# Side-chain replacements in a nanobody against a NifU domain

A surface that mixes greasy and polar side chains poses a double problem: a binder must bury the former without stranding the latter. The site on this bacterial nitrogen-fixing NifU domain protein combined helical methionines and other aliphatic residues with hydroxyl groups, an arginine and a cysteine-bearing loop. All structures and binding outcomes here were predicted from modelled interfaces, and none was measured.

Target: MREQVEKALDTVRPILQADGGYVELVNILPSGIVQVRMSGACKGCPMAQMTLKSSIERAVKKMVPGIKAVEAV

Starting nanobody: QVQLVESGGGLVQAGGSLRLSCAASGFTDSIEMQGWYRQAPGKEREFVAAIDLIDGTTYYADSVKGRFTISRDNAKNTVYLQMNSLKPEDTAVYYCAVNVLRIRGNPRLTMYWGQGTQVTVSS

Computed backbone of the complex, before any changes:
């Protein structure tokens, strides 16, 4: 499961890197929640961060069966 | 040519209501998130509300929670901001904003802005 989640994160990493940010897998909870640490280069831009988190969650849920959500920590 | 057209601004007494609209057109890539920022005179532009156009999740700044409601009409590519219980502190230029996600070719997240609509709340 961890390998599959990392592969899913790799599909969105180019977008984060283009915006000067990153995403790191922190944990996968038994409940099916994936915890990530992420940062964006977009200062004062809450919509950009919301969009990136939603895109990550969509990618992970599509590619990894059993994942319920992605949370930023 | 991408275009965001805001409407619905105006002058209203405190306690009143307004509904802002933002119609999006000309976008060839997927719009992921659409929302509103505002800028009062002498202040920095601040986030107001947004809606995720894929799953419908809504987001609000604390200062407007319970008073403002964001919604969408997919048939018209239009997002609305219903503003109730307006206060003089809500006086600002309100800007529509969208995030477009490009995943093919040169991947990036781009933000587009409308021209803004004035909202003035008098006491």

Numbering is sequential along each chain rather than by an antibody scheme. Every replacement was made in the nanobody, and each design was built on and compared with the current lead, initially the starting sequence.

## 1. L101I and L109F

L101I and L109F, both in CDR3, left predicted affinity about the same, and neither was kept. I101 added target T51 to the leucine's contact with I15, while F109 still lay against target A48, T51 and L52. Nanobody N99 lost its hydrogen bond to the target's A48 backbone.

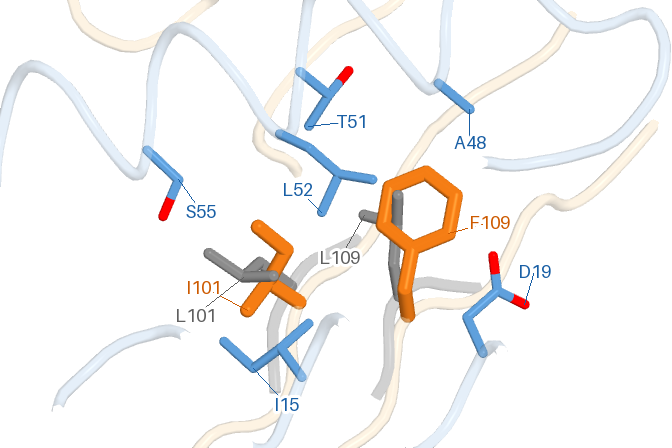
L101I and L109F near target I15, A48, T51 and L52, with old side chains gray, new ones orange and target residues blue. Here and below, any dashes link polar atoms that lie close in one sampled model; the text follows the consensus of the predictions, so the two can differ.

## 2. E32A, G35N and P107F

With E32A, G35N and P107F, the modelled interaction became far weaker, and no reliable pose emerged. In CDR1, E32 had formed a salt bridge with target R58, which alanine cannot make, and G35 had grazed target M47. CDR3's P107 had rested on target P14 and I15. Any of these replacements could have been responsible.

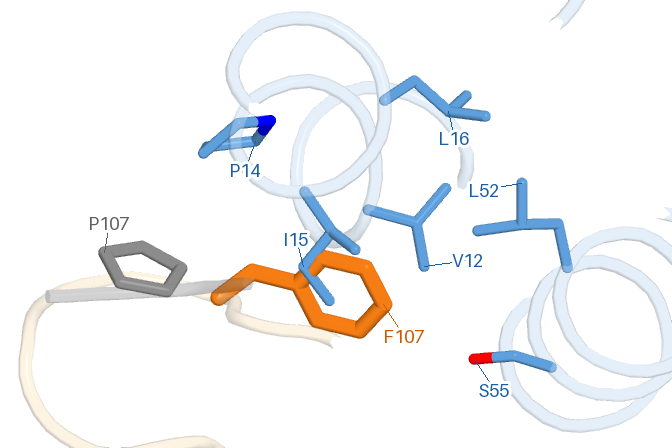
P107F, overlaid on the earlier pose, near target P14 and I15.

## 3. D52Y, L101V and P107L

Combining D52Y, L101V and P107L lowered predicted affinity and left the pose uncertain. CDR2's D52 had hydrogen-bonded to target S54 and paired with R58, a charge interaction unavailable to tyrosine. The other replacements reshaped side chains covering target I15.

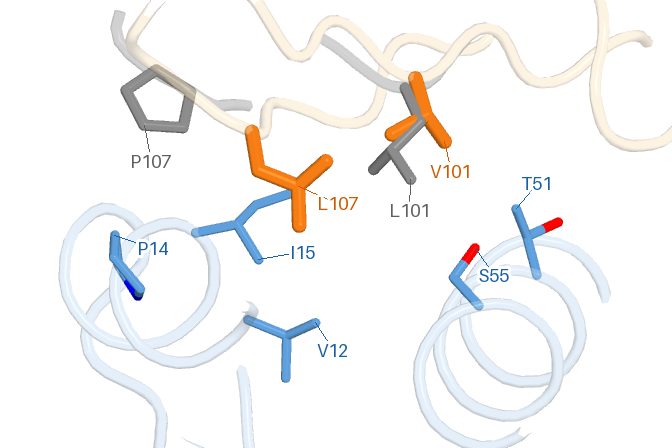
P107L and L101V near target P14, I15 and T51.

## 4. I54T and N99R

Predicted affinity under I54T and N99R was far lower, with no dependable pose. CDR2's I54 had leaned on target R58, and CDR3's N99 had hydrogen-bonded to target T51 and the A48 backbone. A long, charged arginine may have suited that setting poorly, although it was not tested alone.

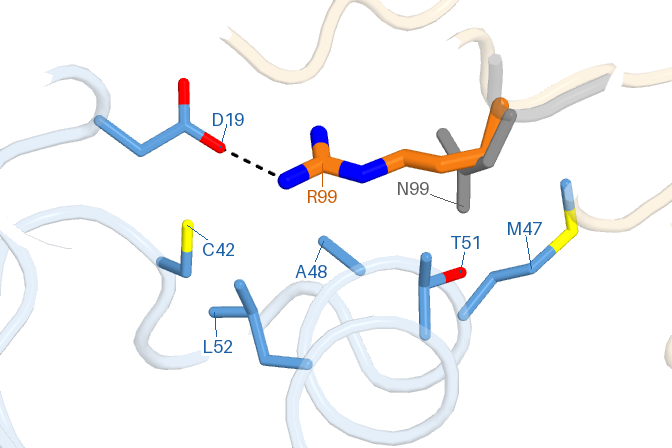
N99R near target M47, A48 and T51.

## 5. I54W and A97N

I54W and A97N strengthened the modelled interaction, and this design became the current lead. Like the isoleucine, W54 lay against target R58, where an aromatic face could favor the positive charge. N97 in CDR3 retained the alanine's contact with target M47. The gain came although nanobody D52 lost its salt bridge to R58.

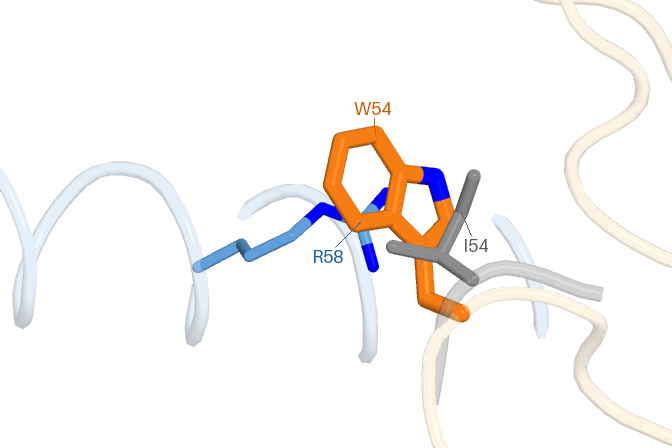
I54W beside target R58.

## 6. W54I and M111E

The reversion W54I, paired with M111E, made no appreciable difference to predicted affinity, so the lead stood. I54 still contacted target R58. CDR3's M111 had rested on target C45, whereas glutamate only brushed that loop and nearby M47 and A48. Tryptophan therefore seemed dispensable, unless the two effects cancelled.

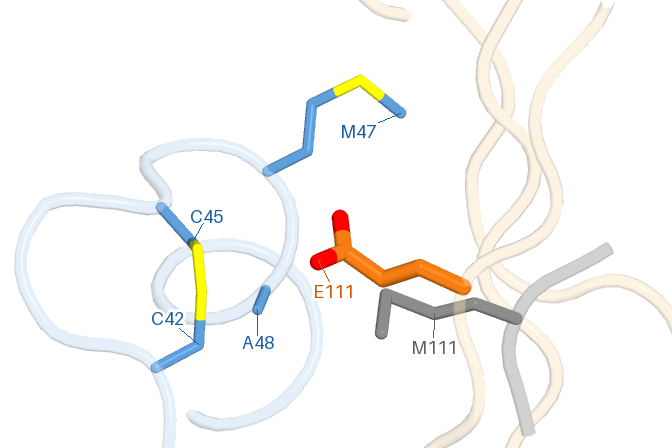
M111E near target C42, C45, M47 and A48.

## 7. G35W and N97I

After G35W and N97I, the modelled interaction was much weaker and could not be assigned a trustworthy pose. Both original residues had bordered target M47. Tryptophan in place of glycine plausibly crowded the methionine, though the branched isoleucine could also have contributed.

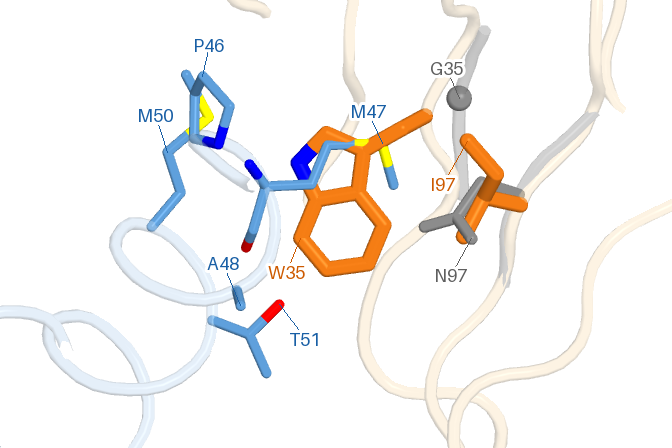
G35W and N97I, overlaid on the earlier pose, near target P46, M47 and M50.

## 8. I103Y and T110E

The CDR3 replacements I103Y and T110E raised predicted affinity and were carried forward. I103 had scarcely reached target I15, but tyrosine settled against it, probably covering more hydrophobic surface. Position 110 made no persistent target contact before or after, although an indirect contribution remained possible.

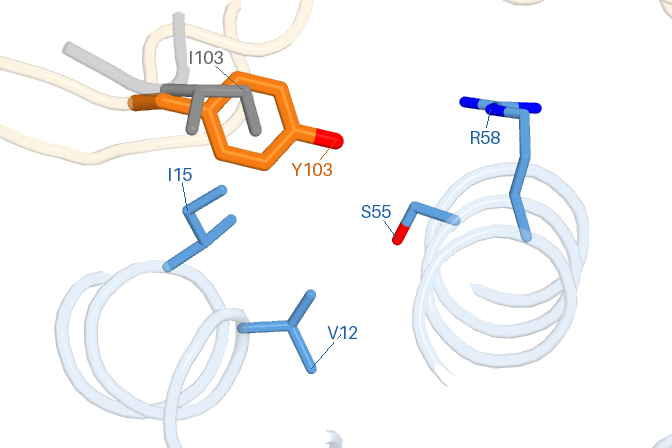
I103Y near target V12, I15, S55 and R58.

## 9. E32N and M33Q

E32N together with M33Q sharply weakened the modelled interaction, leaving no credible pose. Asparagine removed the charge that had paired with target R58. Glutamine put a polar amide where methionine had nestled among target M47, M50 and T51. Either loss could have mattered.

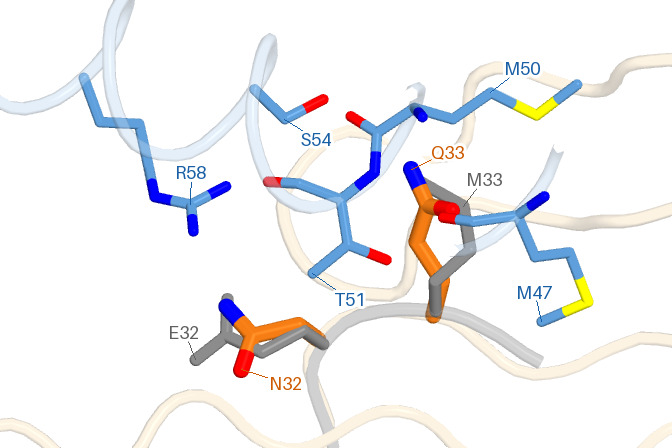
M33Q and E32N near target M47, M50, T51 and R58.

## 10. E32S, Y59L and N99H

For E32S, Y59L and N99H, predicted affinity was lower. S32 lost the salt bridge and only skimmed target T51 and R58. CDR2's L59 still met target M50, and H99 kept the T51 hydrogen bond while reaching M47 and A48. However, the nanobody framework lost the packing of Y37 on target P46 and of F47 on M50. The new contacts apparently did not offset these losses.

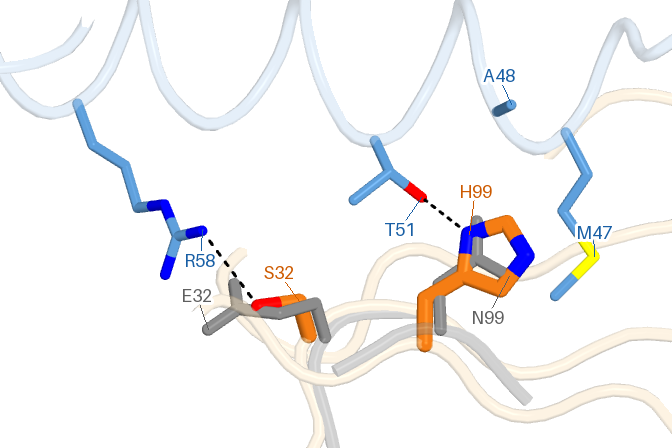
N99H and E32S near target M47, A48, T51 and R58.

## 11. G35L and D52E

G35L and D52E gave a far weaker modelled interaction without a settled pose. Leucine again added bulk beside target M47. Glutamate preserved the charge of D52, but its extra length may have disturbed the hydrogen bond to target S54.

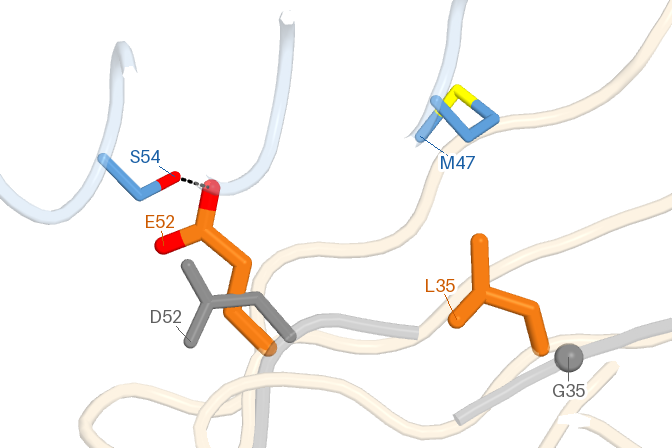
D52E and G35L near target S54 and M47.

## 12. E32D and G35V

With E32D and G35V, predicted affinity fell steeply and the pose was unresolved. Aspartate shortened the acidic partner of target R58, while valine introduced branching beside target M47. The recurring losses with replacements of G35 cast suspicion on the valine.

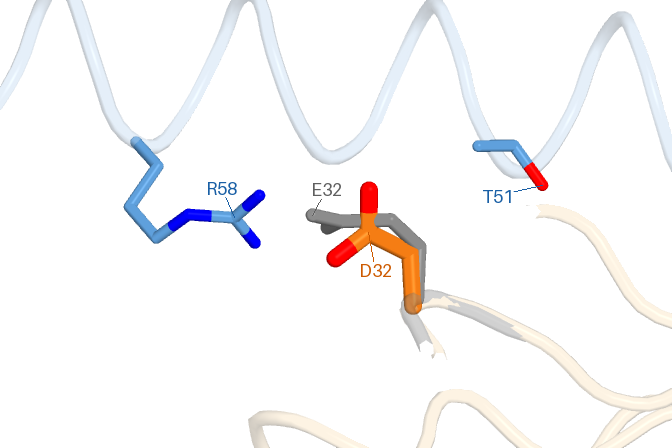
E32D, overlaid on the earlier pose, near target T51 and R58.

## 13. Q34M and L53A

Q34M and L53A left the modelled interaction essentially unchanged and were not retained. CDR1 position 34 barely reached target M47 as either residue, and CDR2 position 53 had no lasting target contact, consistent with both being peripheral.

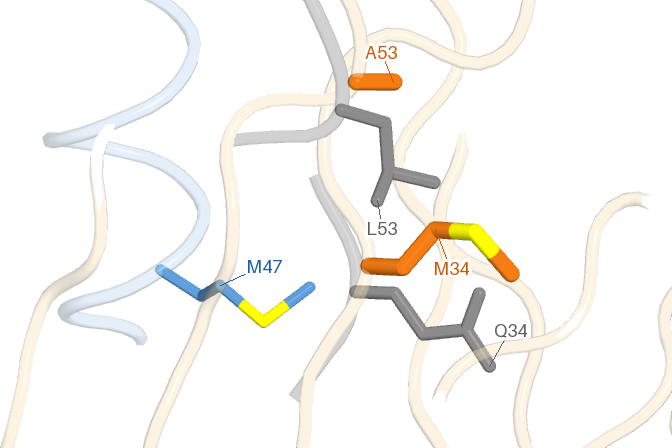
Q34M and L53A, shown with target M47.

## 14. G35T and R108Y

Predicted affinity with G35T and R108Y was much lower, and no convincing pose was found. CDR3's R108 had only grazed target I15 and A18. Crowding of target M47 by threonine seemed the likelier cause, since every replacement of G35, polar or hydrophobic, had accompanied a large predicted loss.

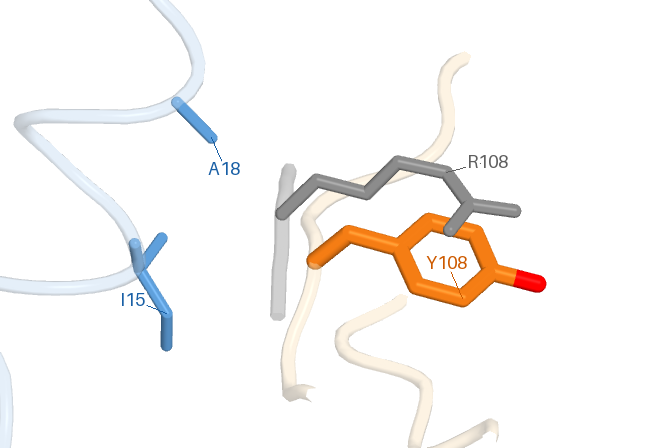
R108Y, overlaid on the earlier pose, near target I15 and A18.

## 15. E32D, Q34M and D52N

E32D, Q34M and D52N made the modelled interaction stronger, yielding a new lead. D32 kept the salt bridge to target R58 but no longer rested on T51. N52 preserved the hydrogen bond to target S54, and M34 remained marginal to M47. The contacts did not explain the gain, although neutralizing an aspartate that had lost its salt bridge may have eased its burial. The tolerance of D32 here further implicated G35V in design 12.

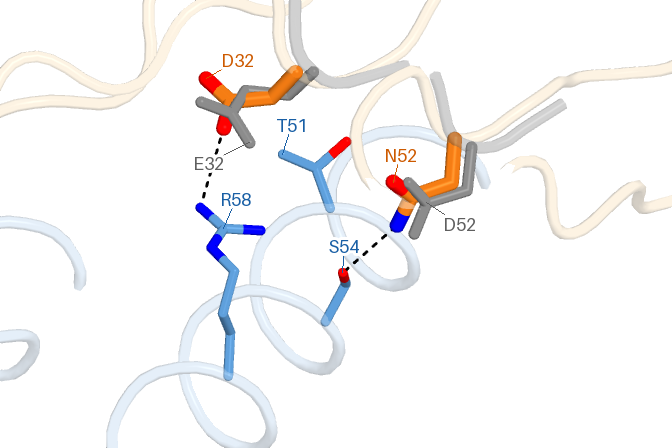
E32D and D52N near target T51, S54 and R58.

## 16. L101Q and L109F

L101Q with L109F lowered predicted affinity, and both were discarded. Q101 kept contact with target I15 and T51 and added a hydrogen bond to S55. F109 additionally reached target I15, and nanobody D32 regained T51. Since F109 had appeared in the neutral design 1, the likelier cost was placing a polar amide against hydrophobic I15.

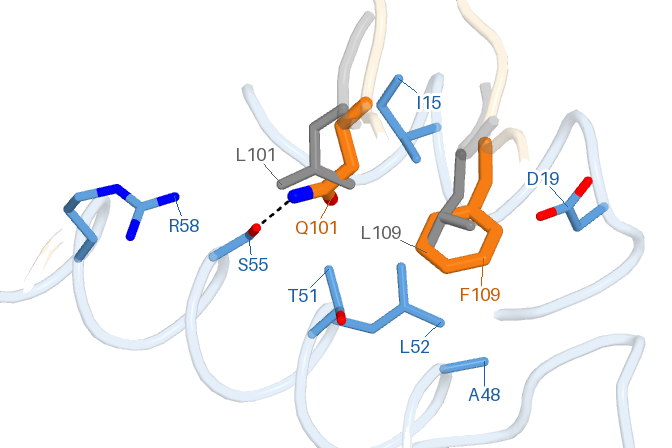
L109F and L101Q near target I15, T51, L52 and S55.

## What the predictions favor at this site

Design 15 was the best overall, with a confidently modelled interface and far higher predicted affinity than the start. It carried E32D, Q34M, D52N, I54W, A97N, I103Y and T110E.

Final nanobody: QVQLVESGGGLVQAGGSLRLSCAASGFTDSIDMMGWYRQAPGKEREFVAAINLWDGTTYYADSVKGRFTISRDNAKNTVYLQMNSLKPEDTAVYYCNVNVLRYRGNPRLEMYWGQGTQVTVSS

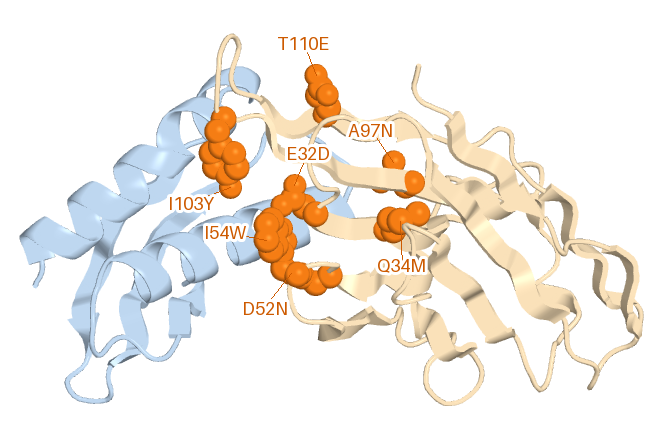
The final complex, with the target pale blue, the nanobody pale orange and side chains differing from the start as orange spheres.

The predictions favored enclosing target M47 with nanobody M33, Y37, F47, A50 and N97, with Y37 also hydrogen-bonding to its backbone and G35 apparently leaving room. Nanobody Y59 covered target M50, L101, Y103 and P107 supplied nonpolar surface to I15, and L109 sat against A48, T51 and L52.

The target's polar groups were best matched by an acid at nanobody position 32 for R58, with W54 or I54 alongside, and by compact hydrogen-bonding residues, N52 for S54 and N99 for T51.

Because replacements were always combined, individual preferences remained inferences. The predictions argued most consistently against replacing G35 or removing the charge at 32, and more tentatively against larger residues at 52, 99 or 107 and polar ones at 33 or 101.